Biochemist: A loop proline in the bacterial ribonuclease VapC offers its ring to our starting nanobody.
The target is: MTWLLDGNVLLALQIDSHIHHDRVHRWFGQLKKDRFATCAITQGTLIRMHMRTAVDTSSVAAWTALEQIIQHPKHEWWGNDLSYLEVPHRHLQGSGQVTDAWLAELARRYGGKLATMDSGLSTLHQDVAKLIPL
The nanobody is: DVQLVESGGGLVQAGGSLRLSCAASGFTFDDYVMYWGRQAPGKGREWVSGIAPDGDLKAYASSVKGRFTISRDNAKNTLYLQMNNLKPEDTALYYCARESGPYGPMRIGYWGQGTQVTVSS

The predicted pose of the binder on its target:
């Protein structure tokens, strides 16, 4: 199984003092032969949030964090040409759900899952999105 | 209990080679990513290399890429690091580790006690 990690999951793994660091780290440590993936959107979210919330907010530190993630042996790059026009959208109720829907569709296309800490995302996309347990 | 025992360290001249070994026990070795880390005197821990459970994917820190090769023998529960073209800045205590995450504090994994590598100019 390969898990697309949303950007907030990636951030929680990177920042020891993150309120969800232990939660996500424990979940990640339980992955046996499972792999994880990133895509351009989740990598961009990691960088942007690292530059806002990390102890070291420099761009150098944010790109170093990304490099460490990409260099992990279980990492898969999910490159794609998925247009938002191809994303199922009739059930979306607000603008805050748009990126989530795109990530969920990407995971469907790769035959994987989407790991999140957002219960709304996991509820809306139950076929592919899984809430990381507390 | 998880045990990781490193060996193969020593004193070597710059440009030389060493091969490190890590004997693993107390867990199903071929279920886990394994990696090497190092700690130079007065410095924090540095991630060096990692290898997927079946050995099909390998990753390296930029400072060692092209010089170091990670490998594993799942039948022998053993992890290896071939270190070529060694430099004085490679001087460190080298330890193997079982995966605990792609990054974050190295204290959250299972670590061996390490084997010393000293590279003289």
């Amino acid at each position: 199984m390969t898990w697309l990690l949303d950007g907030n999951v990636l951030l929680a793994l990177q920042i020891d003092s993150h309120i969800h660091h232990d939660r996500v780290h424990r979940w990640f440590g339980q992955l046996k032969k499972d792999r994880f993936a990133t895509c351009a959107i989740t990598q961009g979210t990691l960088i942007r949030m690292h530059m806002r919330t990390a102890v070291d907010t420099s761009s150098v530190a944010a790109w170093t964090a990304l490099e460490q993630i990409i260099q992990h042996p279980k990492h898969e790059w999910w490159g794609n040409d998925l247009s938002y026009l191809e994303v199922p959208h009739r059930h979306l109720q607000g603008s805050g759900q748009v990126t989530d829907a795109w990530l969920a569709e990407l995971a469907r296309r790769y035959g994987g899952k989407l790991a999140t800490m957002d219960s709304g995302l996991s509820t809306l996309h139950q076929d592919v999105a899984k809430l990381i347990p507390l | 209990d998880v045990q990781l025992v490193e060996s193969g360290g020593g004193l070597v001249q710059a440009g030389g080679s060493l091969r490190l070994s890590c004997a693993a026990s107390g867990f199903t070795f071929d279920d886990y990513v394994m990696y090497w880390g190092r700690q130079a005197p007065g410095k924090g821990r540095e991630w060096v290399s990692g290898i997927a459970p079946d050995g099909d994917l390998k990753a390296y820190a930029s400072s060692v890429k092209g010089r170091f090769t990670i490998s594993r023998d799942n039948a022998k529960n053993t992890l290896y690091l071939q270190m070529n073209n060694l430099k004085p800045e490679d001087t460190a205590l080298y330890y193997c580790a079982r995966e605990s995450g792609p990054y974050g504090p190295m204290r959250i994994g299972y670590w061996g006690q390490g084997t010393q590598v000293t590279v003289s100019s």
How do they meet?

Structural biologist: Every structure and binding outcome here is computed, not measured. Numbering is sequential along each chain, not by antibody convention. The binder's V33 in CDR1 rests on that proline, target P73, and neighboring K74. In CDR2, L57 lies against target R35 and P73, while D56 forms a salt bridge with R35. Framework W47 meets target Q71.

Biochemist: Does the P102Q, Y103Q mutant hold the target as well as the start?

Structural biologist: No, it is predicted to hold less well. In CDR3, P102 only grazes target F28, and Y103 has no steady partner. The mutant cannot be placed confidently, so contacts don't explain the loss.

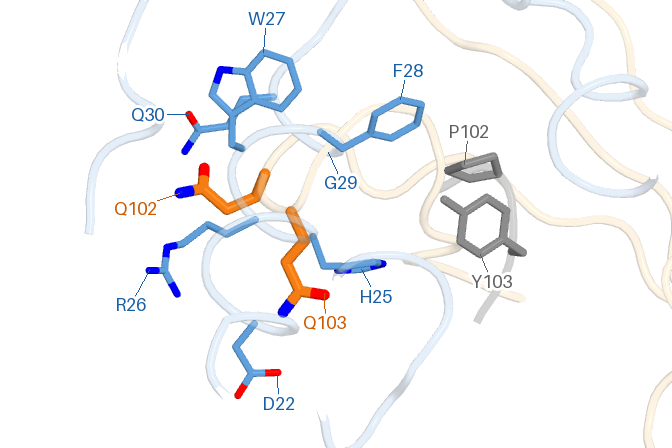
P102Q and Y103Q overlaid on the earlier pose near target H25 and F28, with old side chains gray, new ones orange and target residues blue. Each close-up shows one of several predicted models, with close polar atoms joined by dashes; the text counts only contacts that most of the models share.

Biochemist: True or false: D54K with Y103K costs some binding.

Structural biologist: True, predicted binding falls, and the pose is uncertain. CDR2's D54 brushes target R35, so a positive lysine there might be repelled.

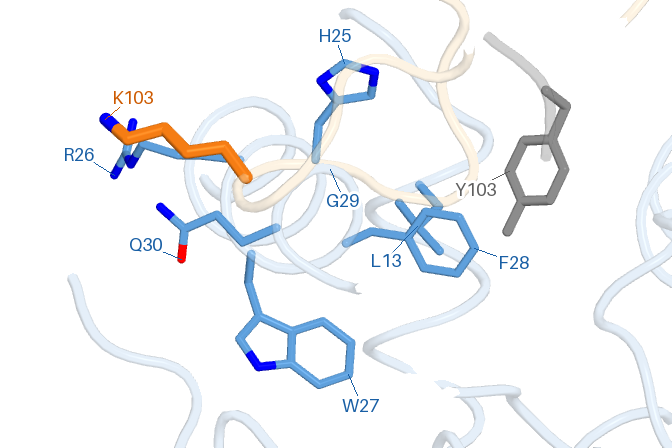
Y103K overlaid on the earlier pose near target H25 and F28.

Biochemist: Are I51V and I108Y tolerated without loss of affinity?

Structural biologist: Yes, and predicted affinity even improves. CDR2 position 51 skims target P73 either way. In CDR3, I108 has no steady contact, whereas tyrosine just reaches target H21, D22 and H25, polar residues that may suit its hydroxyl. This becomes the best design so far.

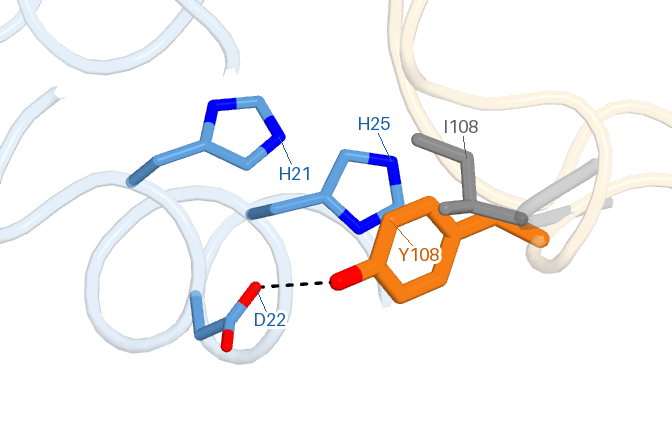
I108Y beside target H21, D22 and H25.

Biochemist: Is adding V33Y, D56W and P105K bad news for binding?

Structural biologist: Yes, modelled binding suffers badly, with no reliable pose. Binder D56 and P105 now lack steady contacts, but V33 nestles against target H72, P73 and K74, where tyrosine may be too bulky.

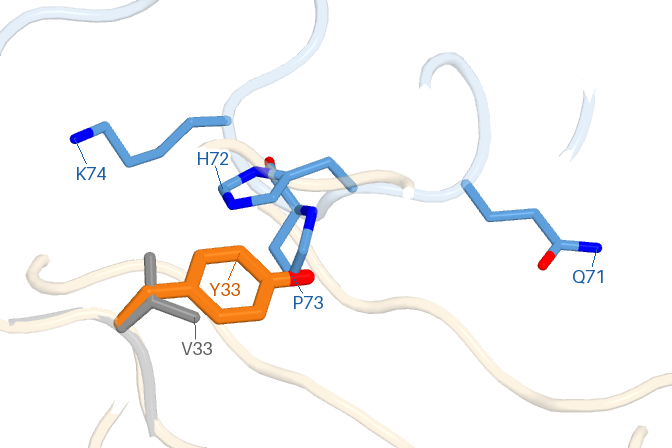
V33Y overlaid on the earlier pose near target H72, P73 and K74.

Biochemist: Does the V33I, Y103H, Y108T mutant hold on as well as the best design so far?

Structural biologist: No, its predicted hold is far weaker and its placement unclear. It enlarges the well-packed V33 and replaces two lightly engaged tyrosines, including Y103, now near target Q14, Q68, I69 and H72. Any of these could matter.

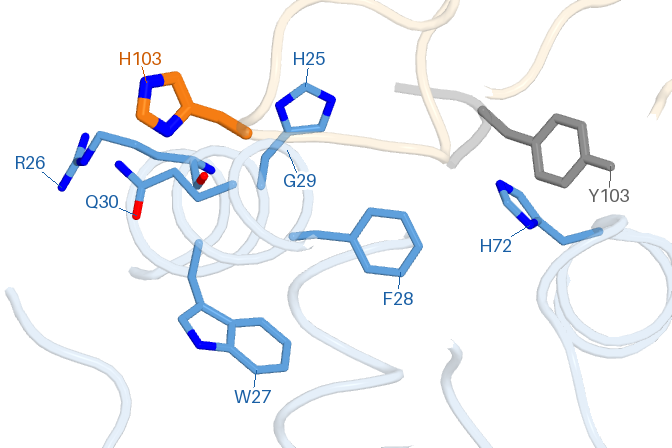
Y103H overlaid on the earlier pose near target F28 and H72.

Biochemist: True or false: D31F, Y32N and R107G cost binding.

Structural biologist: True, the computed loss is large, and no dependable pose emerges. In CDR1, D31 leans on target K32 and Y32 hydrogen-bonds to it, so that lysine may lose suitable partners. Binder R107 has no steady contact.

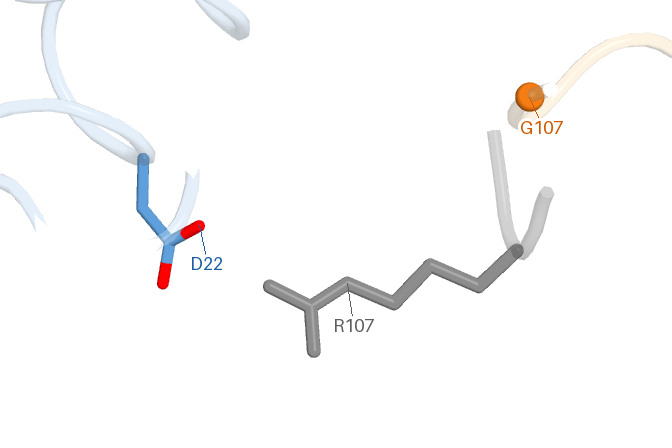
R107G overlaid on the earlier pose near target D22.

Biochemist: Are D31K, D56I and Y108K tolerated?

Structural biologist: No, predicted affinity drops steeply. The pose is unresolved, but D31K would put a positive charge beside target K32, and Y108K removes the ring near target H21 and H25.

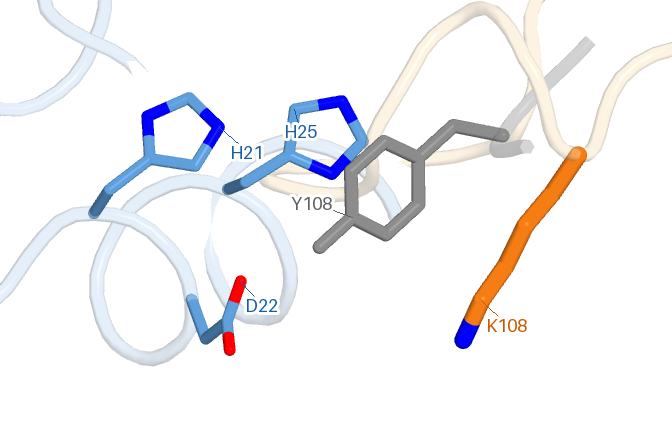
Y108K overlaid on the earlier pose near target H21, D22 and H25.

Biochemist: Is S100T with Y103G bad news?

Structural biologist: Yes, binding is expected to suffer. Binder S100 grazes target H25 and G29, and Y103's contacts are also light. Glycine might loosen CDR3, though the mutant's placement is too doubtful to tell.

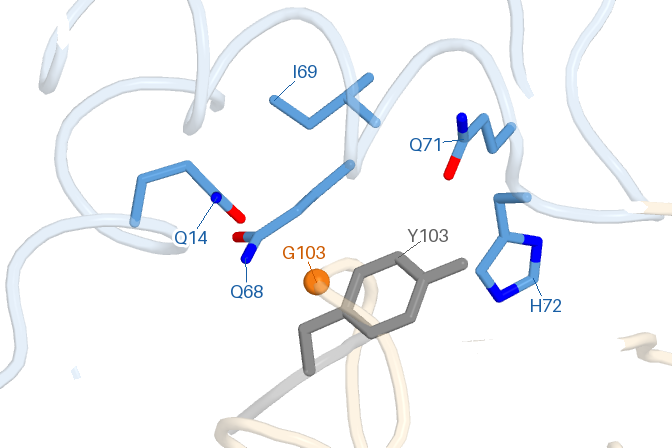
Y103G near target Q14, Q68, I69 and H72.

Biochemist: Does the L57W, R107Y mutant keep its grip?

Structural biologist: No, the modelled grip is much weaker, without a settled pose. Binder L57 fits against target R35 and P73, where tryptophan may lack room. R107 has no steady contact to lose.

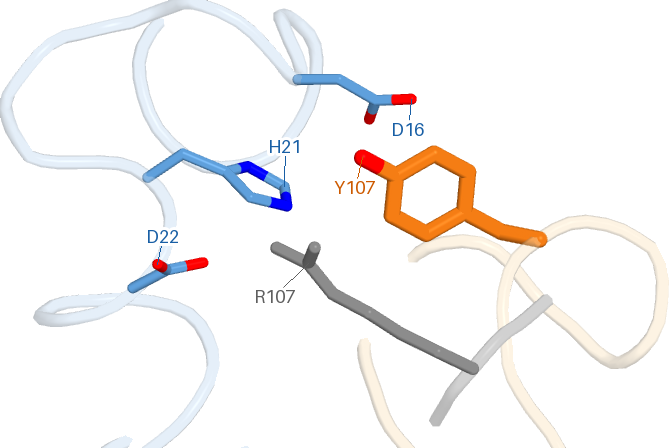
R107Y overlaid on the earlier pose near target D16, H21 and D22.

Biochemist: True or false: G50Y with S100N weakens binding.

Structural biologist: True, and greatly, in the prediction. CDR2's G50 just touches target P73, so a ring there could crowd the proline. With no trustworthy pose, that remains an inference, and S100N may contribute.

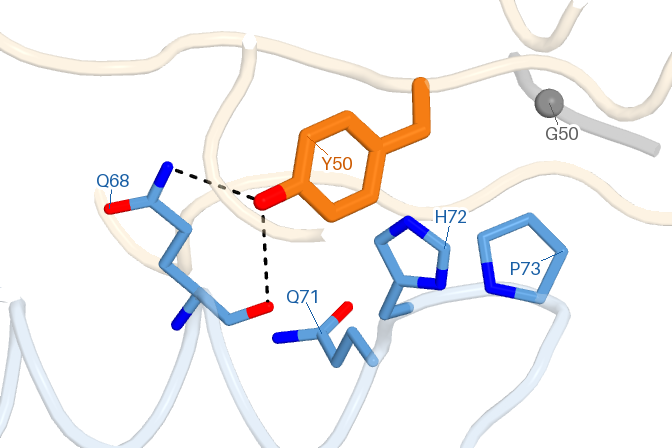
G50Y near target Q71, H72 and P73.

Biochemist: Can the binder tolerate V33L, P53Y and A59Y?

Structural biologist: No, much predicted affinity is lost, and the pose is indeterminate. Binder V33 and A59 both sit against target P73, while P53 skims target K32 and K74. Enlarging all three probably overfills this patch.

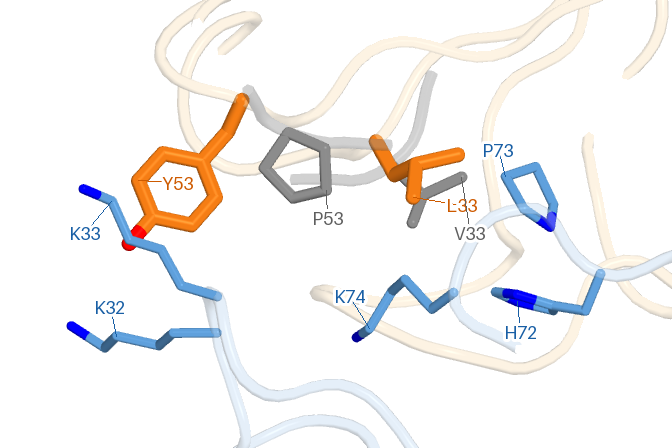
V33L and P53Y near target K32, P73 and K74.

Biochemist: Do G50F, S100Y and G101W spell trouble?

Structural biologist: Yes, computed binding falls sharply, with no convincing placement. Large rings replace small residues, G50 near target P73 and the other two near target H25, so crowding is again plausible.

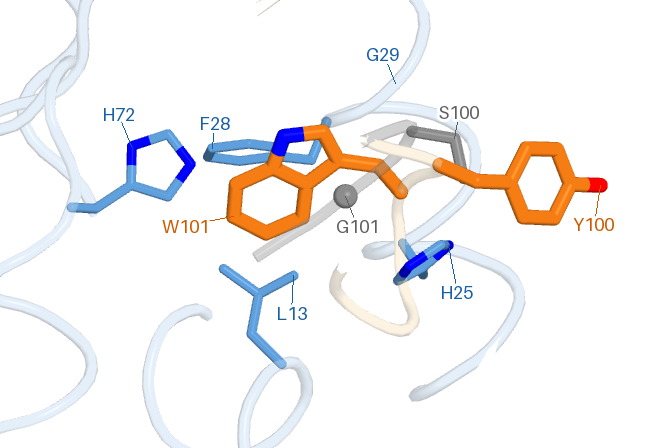
S100Y and G101W overlaid on the earlier pose near target H25, F28 and G29.

Biochemist: Does the L57A, K58T mutant hold on as well?

Structural biologist: Yes, and even better, by prediction. Alanine gives up leucine's contact with target R35 but stays against P73. Threonine lightly touches that proline, whereas K58 has no steady partner. Smaller side chains may let CDR2 settle more comfortably. Both mutations join the best design so far.

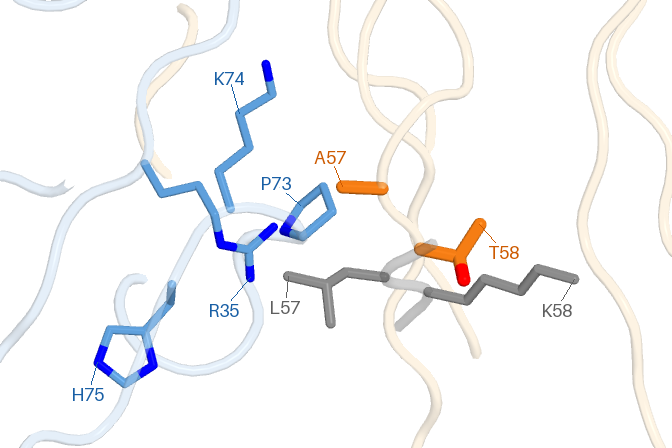
L57A and K58T beside target R35, P73 and K74.

Biochemist: True or false: D56W with G104Q costs binding.

Structural biologist: True, predicted binding declines. Binder D56 now forms a salt bridge with target K74, while tryptophan finds no lasting contact. In CDR3, Q104 trades glycine's light touch on target H72 for a hydrogen bond to target D16, apparently without compensating.

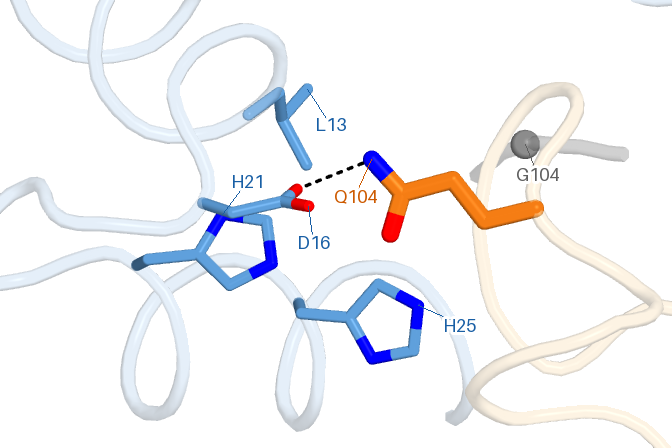
G104Q near target D16, H21 and H25, with the old binder overlaid on the new pose.

Biochemist: Are V51I, M106I and Y108I tolerated?

Structural biologist: Yes, and predicted affinity improves greatly. CDR3's M106 has no steady contact, but isoleucine nestles among target L13, F28, I69 and H72, with a backbone hydrogen bond to target Q14. Binder position 51 still skims target P73, and position 108 moves its light contact from target D16 to Q68 and Q71.

The pose shifts too. Binder A57 meets target K74, P105 meets target Q14, and G104's backbone hydrogen-bonds to target H25, while R107 loses a salt bridge with target D16. Filling a largely hydrophobic patch probably helps, though no mutation is tested alone. All three enter the best design so far.

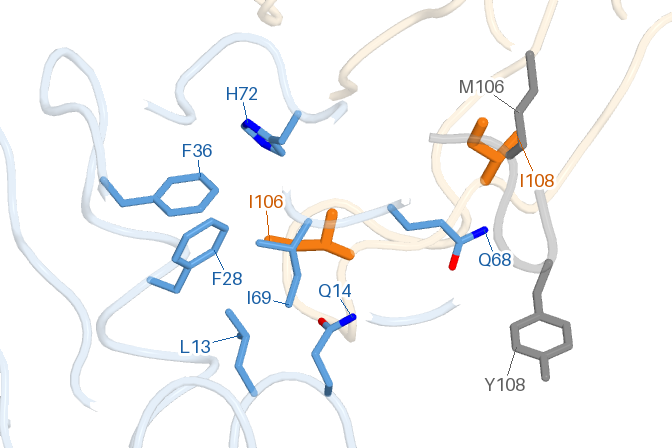
M106I and Y108I near target L13, F28, Q68 and I69, with the old binder overlaid on the new pose.

Biochemist: Is A57L with I106F bad news?

Structural biologist: Yes, modelled binding suffers heavily. Phenylalanine reaches target F36 but loses I69 and the backbone bond to Q14. Leucine exchanges target K74 for R35. The binder shifts, regaining R107's bridge to target D16 but losing D56's bridges to target K33 and K74, and P105's contact with target Q14. The added bulk may unseat it.

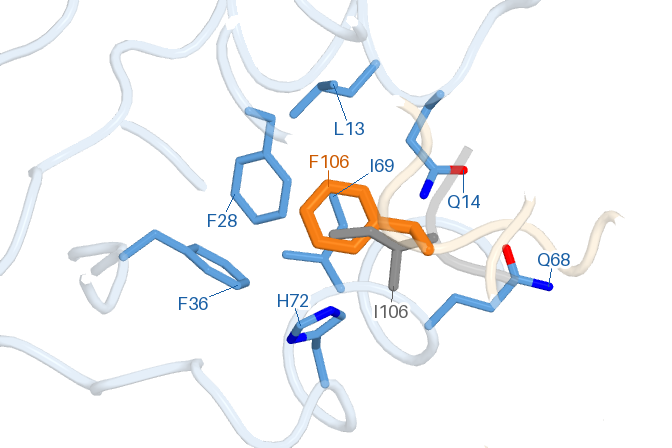
I106F among target L13, F28, F36 and H72.

Biochemist: Does the Y103T, I106M mutant hold on as well as the best design so far?

Structural biologist: No, it is predicted to hold far less well. Threonine loses tyrosine's faint contact with target H25. Methionine keeps isoleucine's packing partners and adds target F36, but lacks the backbone bond to target Q14. A compact, branched side chain may position the loop better, although Y103T could share the blame.

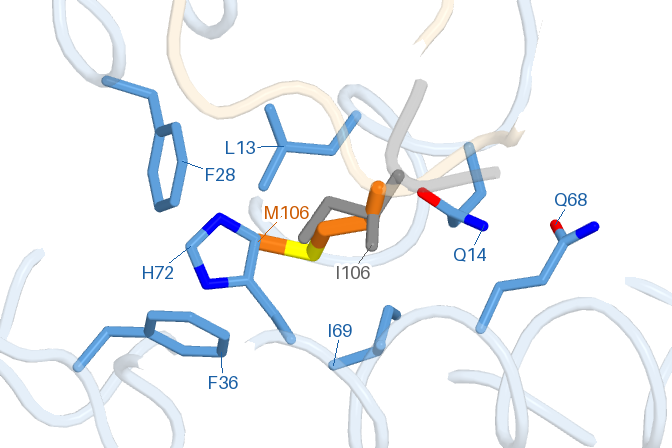
I106M among target L13, Q14, F28, F36 and I69.

Biochemist: True or false: G50D with G104Q costs binding.

Structural biologist: True, the predicted loss is large. Aspartate forms a salt bridge with target K74, and glutamine swaps glycine's backbone bond to target H25 for a bond to target Q14's backbone. But the pose moves. Binder Y35 meets target H72 and P73 in place of V33, and binder R45 bonds to target Q71's backbone as W47 loses its contact there. The new contacts seem not to repay the lost ones.

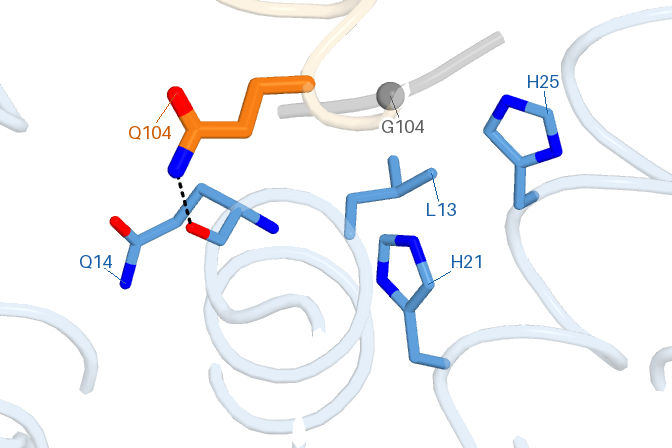
G104Q near target Q14, H21 and H25.

Biochemist: Which design comes out best overall?

Structural biologist: The one carrying L57A, K58T and M106I, with positions 51 and 108 back at isoleucine. It has a confidently modelled interface and far better predicted binding than the start.
Its sequence is: DVQLVESGGGLVQAGGSLRLSCAASGFTFDDYVMYWGRQAPGKGREWVSGIAPDGDATAYASSVKGRFTISRDNAKNTLYLQMNNLKPEDTALYYCARESGPYGPIRIGYWGQGTQVTVSS

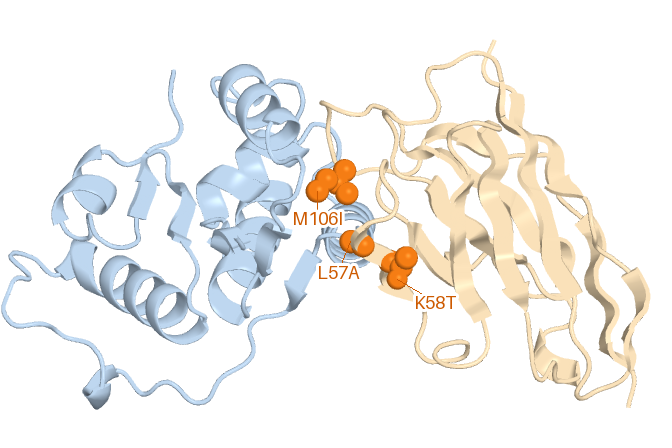
The final complex, with the target pale blue, the binder pale orange and side chains differing from the start as orange spheres.

Biochemist: What does this target want from a binder?

Structural biologist: The predictions favor a branched hydrophobic side chain, isoleucine, at binder position 106, against target L13, F28, I69 and H72. Backbone bonds from G104 and I106 to target H25 and Q14 support it, with P105 against target Q14 and D16, and R107 against target Q68. Around target P73 and K74, they favor the compact V33, A52 and A57, with W47 on target Q71. Acidic side chains suit the lysines: binder D54 and D56 pair with target K33, and D56 also with K74.

They disfavor enlarging binder positions 33, 50 and 57, replacing D56, Y103 or G104, and using phenylalanine or methionine at 106. Those warnings all come from combined mutations, so each is tentative alone.